# Fitting an antibody to holo-[acyl-carrier-protein] synthase

The surface covered by this antibody Fv was largely polar: helices and a glutamine-rich loop on the holo-[acyl-carrier-protein] synthase of *Yersinia pseudotuberculosis* serotype IB. All structures and outcomes here were computed predictions, untested by experiment.

Target: MAILGLGTDIVEISRIEAVVERTGERLARRILSPSEWQHYQQHQQPVRFLAKRFAVKEAAAKAFGTGIRNGLAFNQFEVVNDALGKPTLRLHSRAAELAVELGVKSLHVTLADERRYACATVIIES

Starting design: VH: QVQLVQSGAEVKKPGASVKVSCKASGYTFTNYYMHWVRQAPGQGLEWVGWINPKNGDTFYAQKFRGRVTMTRDTSISTAYMELSRLRSDDTAVYYCARSEGEEGGAQLDYWGRGTLVTVSS VL: QAVLTQPPSVSGAPGQRVTISCTGSSSKGSALLAVHWYQQLPGTAPKLLIYGNNNRPSGVPDRFSGSKSGTSASLAITGLQAEDEADYYCQSTYASSNATVFGGGTQLTVL

Modelled complex:
């Protein structure tokens, strides 16, 4: 068992707010999976929700070492909370294929936020 | 059975403050946000803000920012709303109502019966 | 600041269908998020009637339904009954706002 990758990302929440104000729903539609979109639609702090998801997905892309390119897209990294409210990742499409190619057996996600920032870290292991 | 039990009616003079309480039972108090919504006589519902009982974070509607303070005491599952520098147009029924927690929806699924606050000289 | 507009009143006869609109202002491409509806009978606290645009909580009859398209939402009541006489409020959030807002309310009269 070995760490295959580690990624972290810090997101300024006001930057996400500015993008949402300027572009409406376009950012959310690009970033969110269908189930995350349904959650976003009901969320009482939608900008903060989106910032947190963006941070996790950026951190995940960094852990894989590729960034969002070559068929990888943000909506392929679905954030799912377990029964205790702990964030986990479900991978789809190219992200799932890449995980298999790299021998990923486990993903670990953590997320922290405060007034101005959201921060996420992702570890992938064999 | 979720219940939200609010404190009794208050009569206040302009310039005073009022603190309304909302005691929750039948659920885990810290897992749900508590909202405050007011209704002036013959008028519609007006959202005041929310508190997250888990950590005490608050968010207030712009109109009330600077005059409202929301607090809670998790040991007795009770939320509070204090409104200062009262004016006659603050006369209203003040409701507490809960929504799902931080990752949940904003719908208000259970409501208290309301607390009438009358501001008169 | 977000504004939700409802007609001040609507009326219908028993057995008929009525609709109540809830319209948000739109600027800069902001979309109205999920809409929730509340029924307030005279002298009582509001009660959740519809959430997430079109979901009914347990105990709400299926003659109540909701829909949303863009910045407009609608509550429909079919088979109108005398006990439906109440005030109805919509609630939502604009995506860019983080603030919750109520519509001005609609008084439903059953004639």
């Amino acid at each position: 068992m070995a760490i295959l990758g580690l990624g972290t990302d810090i997101v300024e929440i006001s930057r996400i707010e500015a993008v949402v104000e300027r572009t409406g729903e376009r950012l959310a539609r690009r970033i969110l999976s269908p189930s995350e979109w349904q959650h976003y639609q009901q969320h009482q702090q939608p900008v903060r929700f989106l910032a947190k998801r963006f941070a996790v997905k950026e951190a995940a892309a960094k852990a894989f070492g590729t960034g969002i390119r070559n068929g990888l897209a943000f909506n392929q990294f679905e954030v799912v909370n377990d029964a205790l409210g702990k964030p986990t990742l479900r991978l789809h499409s190219r992200a799932a294929e890449l995980a298999v190619e790299l021998g990923v057996k486990s993903l670990h996600v953590t997320l922290a936020d405060e007034r101005r920032y959201a921060c996420a870290t992702v570890i992938i292991e064999s | 059975q979720v219940q939200l039990v609010q404190s009794g009616a208050e009569v206040k003079k302009p310039g005073a403050s009022v603190k309304v309480s909302c005691k929750a039972s039948g659920y885990t108090f810290t897992n749900y946000y508590m909202h405050w919504v007011r209704q002036a006589p013959g008028q519609g519902l007006e959202w005041v803000g929310w508190i997250n009982p888990k950590n005490g974070d608050t968010f207030y509607a712009q109109k009330f920012r600077g005059r409202v303070t929301m607090t809670r005491d998790t040991s007795i599952s009770t939320a509070y709303m204090e409104l200062s520098r009262l004016r006659s147009d603050d006369t209203a029924v003040y409701y507490c109502a809960r929504s799902e927690g931080e990752e949940g929806g904003a719908q208000l699924d259970y409501w208290g019966r309301g607390t009438l606050v009358t501001v008169s000289s | 600041q977000a504004v939700l507009t409802q007609p001040p009143s609507v009326s219908g006869a028993p057995g008929q269908r009525v609709t109540i609109s809830c319209t948000g202002s739109s600027s800069k491409g902001s979309a109205l998020l999920a809409v929730h509806w509340y029924q307030q009978l005279p002298g009582t606290a509001p009660k959740l009637l519809i959430y997430g645009n079109n979901n009914r909580p347990s105990g709400v009859p299926d003659r109540f339904s909701g829909s949303k398209s863009g910045t407009s939402a609608s509550l429909a009541i079919t088979g109108l009954q005398a006990e439906d006489e109440a005030d109805y409020y919509c609630q939502s959030t604009y995506a860019s706002s983080n603030a919750t807002v109520f519509g001005g309310g609609t008084q439903l009269t059953v004639l």

Binder residues are marked HC (heavy chain) or LC (light chain), and unmarked residues are the target's. Numbering runs sequentially along each chain. Each mutant was built on the best design so far, the incumbent, and compared with it.

## 1. LC 96 and 98

Changing LC serine 96 to glutamate and LC asparagine 98 to methionine gave a mutant predicted to underperform the starting design. LC Ser96 had rested against Glu21, while LC Asn98 had grazed Gln44 through Val47. The mutant could not be placed reliably, so repulsion between the new glutamate and Glu21 remained only a possible explanation.

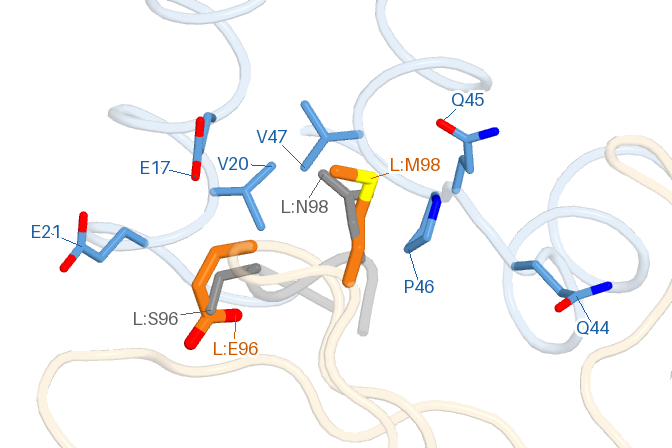
LC serine 96 to glutamate and asparagine 98 to methionine near Glu21 and Gln44 through Val47, with old side chains gray, new ones orange and target residues blue. Here and below, any dashes link polar atoms that lie close in one sampled model; the description keeps to bonds found in a majority of the models.

## 2. HC 105 and 106, LC 98

With HC glycine 105 to isoleucine, HC alanine 106 to serine and LC asparagine 98 to aspartate, the binder was predicted to bind more tightly. HC Ile105 packed against Gln42, and HC Ser106 added a side-chain hydrogen bond to that residue's backbone. LC Asp98 settled against Gln45 and Val47 and hydrogen-bonded to the backbone of Val47 and Arg48.

Exposed backbone NH groups at the start of a helix suit a carboxylate, which may explain part of the gain. All three edits were carried forward.

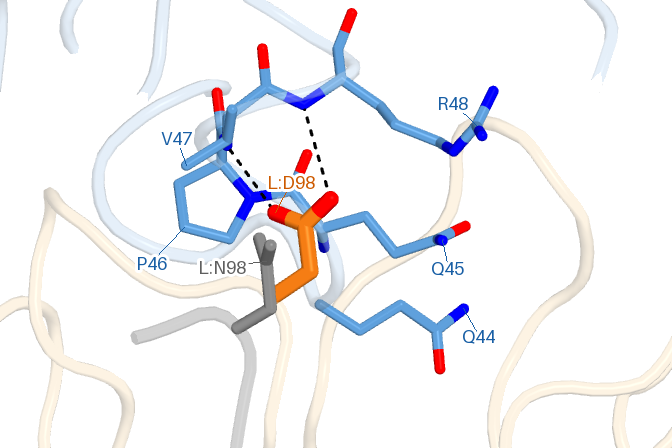
LC asparagine 98 to aspartate beside Gln44 through Arg48.

## 3. HC 106, LC 34

HC serine 106 to glutamine with LC alanine 34 to threonine was a large predicted regression. The original residues had made backbone-to-backbone hydrogen bonds with Gln42 and Gln41, respectively. Such close approaches may leave little room for larger side chains, though no dependable pose emerged to show this.

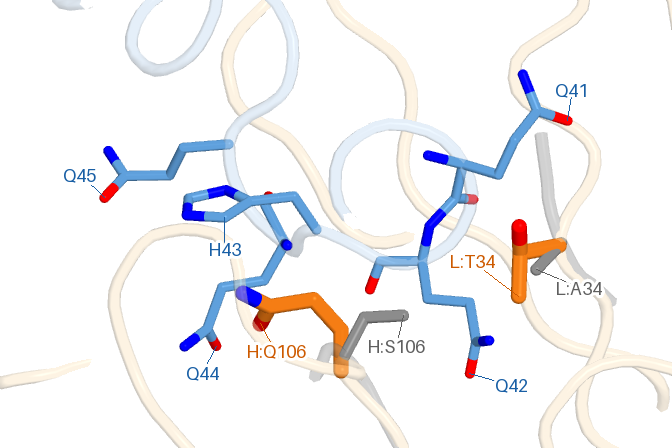
HC serine 106 to glutamine and LC alanine 34 to threonine near Gln41 and Gln42, laid onto the incumbent's pose.

## 4. HC 105, LC 97

For HC isoleucine 105 to glycine with LC serine 97 to leucine, the modelled interface bound worse. Glycine gave up the packing against Gln42, and leucine lost the serine's faint contact with Pro46 and Val47. Hydrogen bonds from HC Glu103 to His39 and LC Asp98 to Arg48 also disappeared. Either edit could have been responsible.

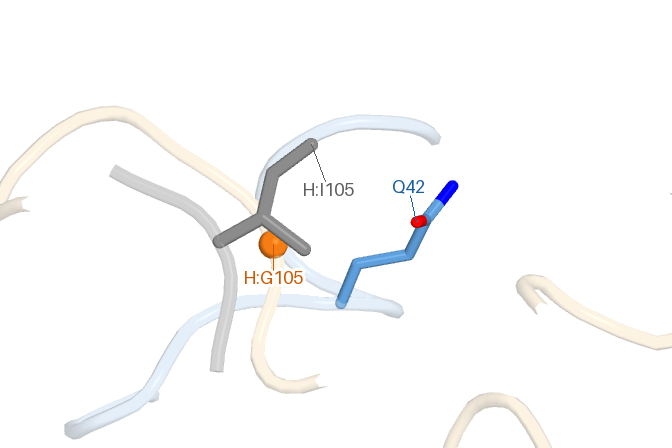
HC isoleucine 105 to glycine beside Gln42.

## 5. HC 33, LC 31

HC tyrosine 33 to leucine with LC alanine 31 to serine was predicted to outperform the incumbent, and both edits were kept. Leucine packed against Gln44 as tyrosine had, while LC Ser31 eased away from Glu25.

The benefit may have been indirect. HC Glu103 gained a hydrogen bond to His43 and a salt bridge with Lys52, and the HC Ile105 backbone bonded to Gln44, although HC His35 lost its own bond there.

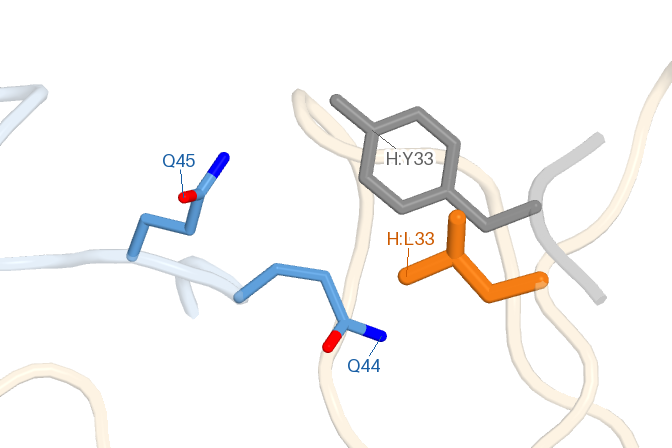
HC tyrosine 33 to leucine beside Gln44 and Gln45.

## 6. HC 103, LC 96

After HC glutamate 103 to histidine and LC serine 96 to tyrosine, the binder was expected to bind far more loosely. Histidine removed the negative charge that had paired with Lys52. Tyrosine put a bulky ring where serine had fitted against Val20 and hydrogen-bonded to Glu21. Both were plausible costs, but the mutant's placement was too uncertain to tell.

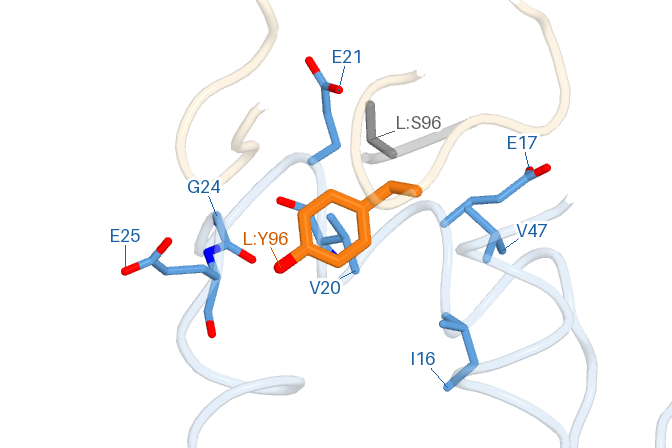
LC serine 96 to tyrosine near Val20 and Glu21, laid onto the incumbent's pose.

## 7. HC 102 and 106, LC 29

HC glutamate 102 to lysine, HC serine 106 to methionine and LC glycine 29 to glutamine together made a large computed step backward. HC Glu102 had hydrogen-bonded to Gln45 and HC Ser106 to Gln42, whereas LC Gly29 had lacked a stable partner. No trustworthy pose emerged. As in mutant 3, enlarging HC 106 was one suspect.

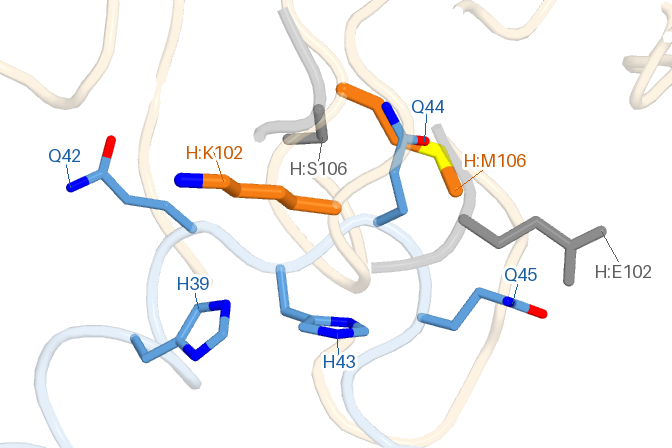
HC serine 106 to methionine and glutamate 102 to lysine near Gln42 through Gln45, laid onto the incumbent's pose.

## 8. HC 99 and 104

For HC serine 99 to glycine with HC glycine 104 to threonine, predicted binding was worse. Threonine preserved the backbone bond to Gln44, but the serine's hydrogen bond to that residue vanished, as did those from the HC Glu100 and HC Ile105 backbones. New packing against Gln44 by HC His35 and HC Trp50 apparently did not compensate.

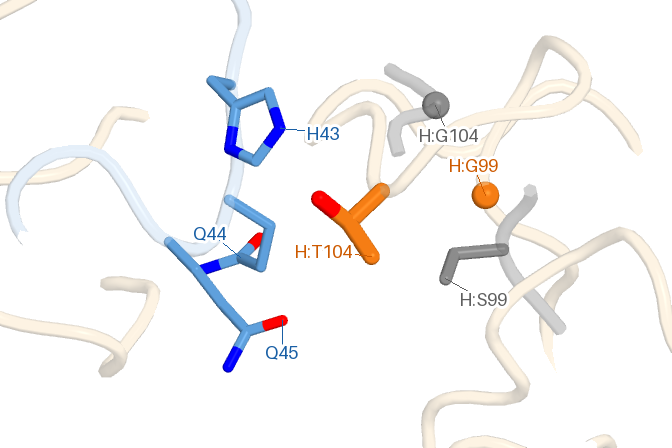
HC glycine 104 to threonine and serine 99 to glycine beside His43 through Gln45.

## 9. HC 105, LC 98

HC isoleucine 105 to leucine with LC aspartate 98 to asparagine was predicted to fall far short of the incumbent. Leucine retained the contacts with Gln42 and Gln44. Asparagine lost the bonds to the Val47 and Arg48 backbone and merely skimmed the surface. Since asparagine is close to aspartate in size but neutral, this suggested that the charge mattered.

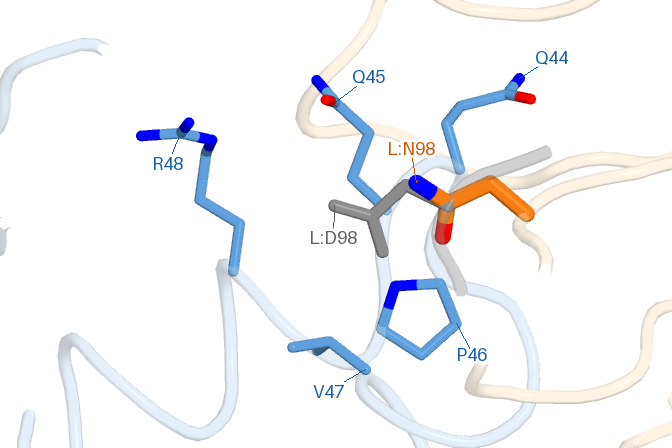
LC aspartate 98 to asparagine beside Gln44 through Arg48.

## 10. LC 94 and 98

With LC tyrosine 94 to phenylalanine and LC aspartate 98 to asparagine, the modelled binder held the target far more loosely. Phenylalanine lost only glancing contacts with Glu21 and Pro46. Asparagine still lay against Gln45 but again lacked the bonds to Val47 and Arg48, making it the likelier cause. LC Ser96 also lost its hydrogen bond to Glu21.

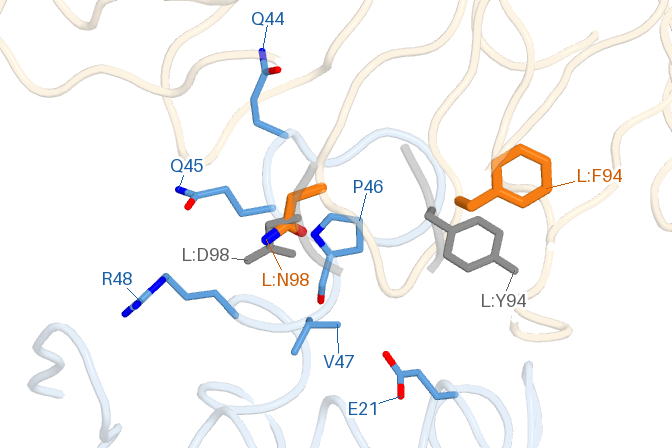
LC aspartate 98 to asparagine and tyrosine 94 to phenylalanine near Glu21 and Gln44 through Arg48.

## 11. HC 105, LC 30 and 98

HC isoleucine 105 to lysine, LC serine 30 to arginine and LC aspartate 98 to asparagine amounted to a predicted regression. Lysine surrendered the packing against Gln42, arginine only brushed Glu21 and Gly24, and asparagine again missed the backbone bonds. The contacts did not explain why this setback was smaller than the previous two.

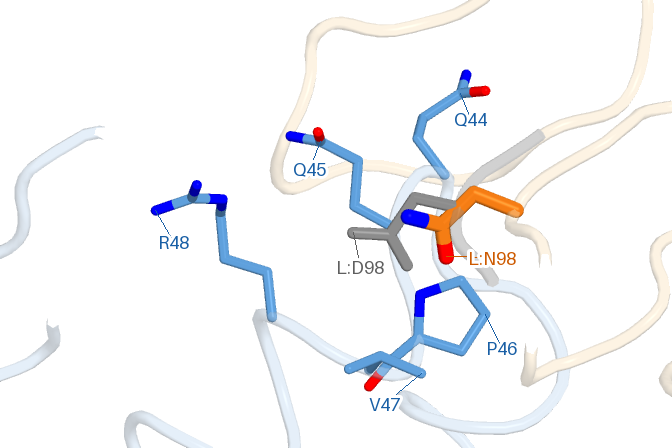
LC aspartate 98 to asparagine near Gln45, Val47 and Arg48.

## 12. LC 30, 95 and 98

For LC serine 30 to lysine, LC alanine 95 to proline and LC aspartate 98 to asparagine, computed binding was far worse. Lysine gained a salt bridge with Glu21 and proline packed against Val20, yet these gains seemed unable to offset the lost aspartate bonds. As in every return to LC Asn98, LC Ser96 also slipped off Val20.

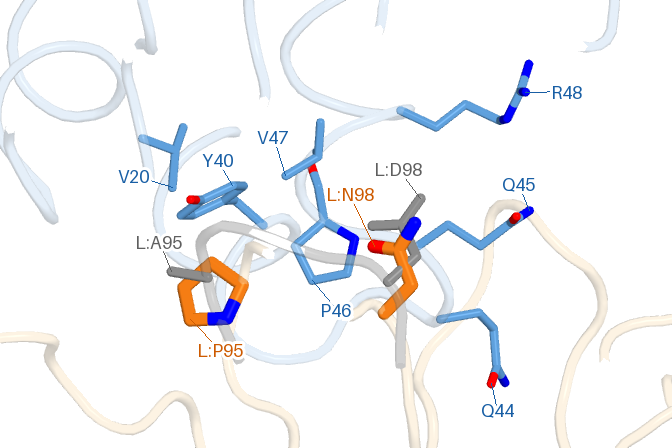
LC aspartate 98 to asparagine and alanine 95 to proline near Val20, Tyr40 and Val47.

## 13. HC 107, LC 32

HC glutamine 107 to tryptophan with LC leucine 32 to phenylalanine was predicted to beat the incumbent, and both edits were carried forward. Neither original residue had touched the target consistently, nor did the phenylalanine. Tryptophan, whose broad ring can cover a glutamine side chain, packed against Gln42.

Elsewhere, LC Lys28 packed against Glu21, LC Gly29 bonded to its backbone, and HC Trp50 met Gln44. Together these gains may have outweighed lost hydrogen bonds to His43 and Gln44.

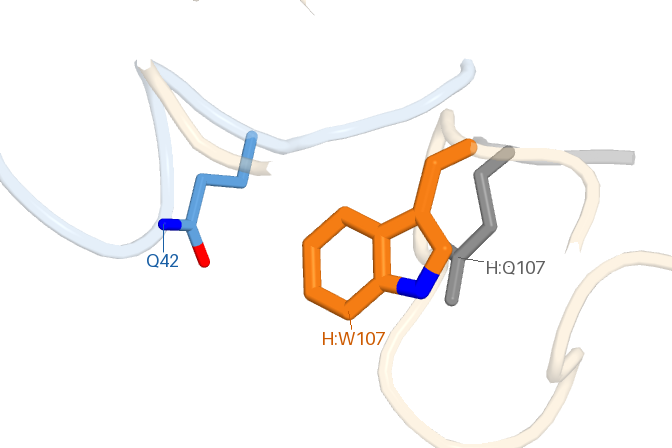
HC glutamine 107 to tryptophan beside Gln42.

## 14. LC 29 and 96

After LC glycine 29 to leucine and LC serine 96 to arginine, the binder was expected to bind much more loosely. Leucine lost the backbone bond to Glu21, and its neighbors lost packing against Val20 and Glu21. Arginine stayed against both residues but bonded to the Glu21 backbone instead of its side chain. Glycine's flexibility may have let the loop approach the helix.

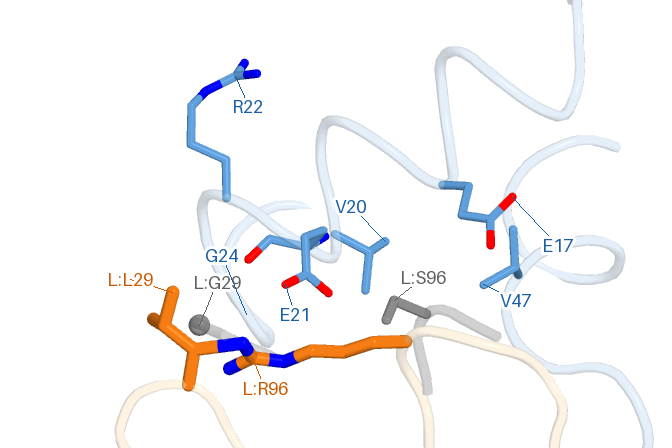
LC serine 96 to arginine and glycine 29 to leucine near Val20 and Glu21.

## 15. LC 30, 31 and 98

LC serine 30 to tyrosine, LC serine 31 to glutamine and LC aspartate 98 to tyrosine brought a large predicted decline. LC Tyr30 lost the serine's packing and its backbone bond to Glu21. LC Tyr98 lay against Gln45 and Val47 without the aspartate's hydrogen bond. New contacts from LC Gln31 to Gly24 and Glu25 were apparently insufficient.

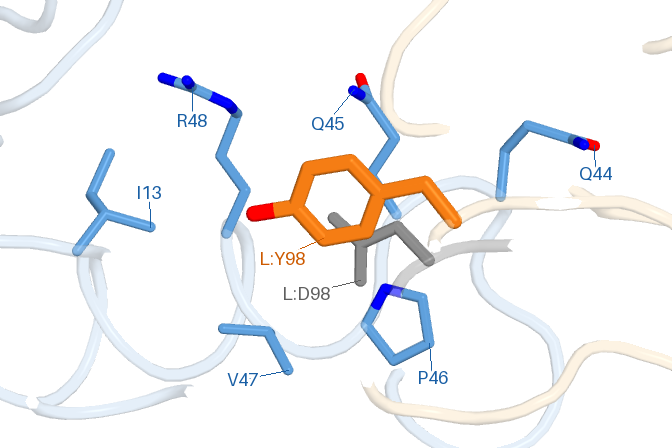
LC aspartate 98 to tyrosine beside Gln44 through Arg48.

## 16. LC 30 and 31

For LC serine 30 to arginine with LC serine 31 to threonine, the modelled interface bound about as well as before, and the incumbent stayed. Arginine exchanged Val20 packing and a backbone bond to Glu21 for a salt bridge with Glu21, perhaps an even trade. Threonine lost only a faint contact with Glu25.

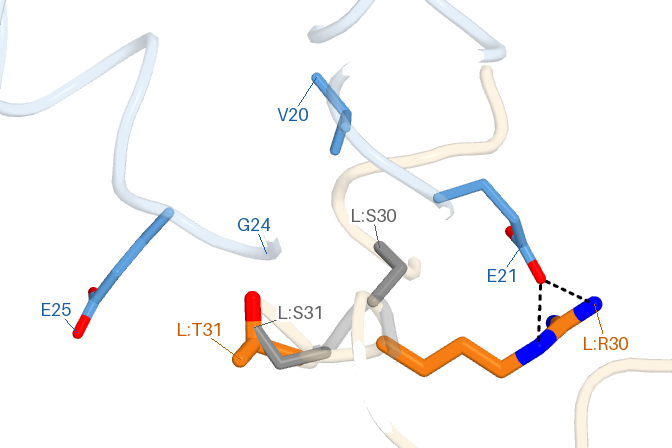
LC serine 30 to arginine and serine 31 to threonine near Val20, Glu21 and Glu25.

## What this target wants from a binder

Mutant 13 was the best design, with a confidently modelled interface and predicted binding far better than the start. It carried Leu33, Ile105, Ser106 and Trp107 on HC, and Ser31, Phe32 and Asp98 on LC.

Final design: VH: QVQLVQSGAEVKKPGASVKVSCKASGYTFTNYLMHWVRQAPGQGLEWVGWINPKNGDTFYAQKFRGRVTMTRDTSISTAYMELSRLRSDDTAVYYCARSEGEEGISWLDYWGRGTLVTVSS VL: QAVLTQPPSVSGAPGQRVTISCTGSSSKGSSFLAVHWYQQLPGTAPKLLIYGNNNRPSGVPDRFSGSKSGTSASLAITGLQAEDEADYYCQSTYASSDATVFGGGTQLTVL

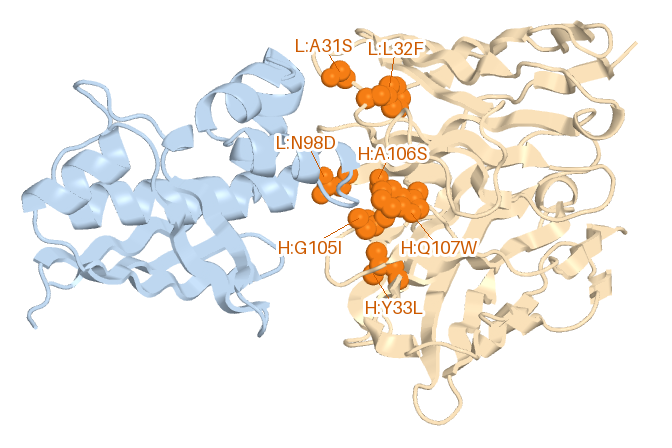
The final complex, with the target pale blue, the binder pale orange and side chains that differ from the start as orange spheres.

No edit was tried alone, so preferences at single positions remained inferences. The predictions most consistently favored aspartate at LC 98, facing the backbone around Val47. Around Gln41 and Gln42, they favored small residues at HC 106 and LC 34, with hydrophobic bulk at HC 105 and HC 107. HC Leu33 and HC Trp50 packed against Gln44, which also took hydrogen bonds from HC Gly104 and LC Thr100. Near Val20 and Glu21, glycine at LC 29 and serine at LC 96 were preferred.

The predictions argued against neutralizing LC 98, enlarging those small residues, or removing the HC 102 and HC 103 glutamates. Overall, they favored keeping close backbone hydrogen bonds and adding packing around them.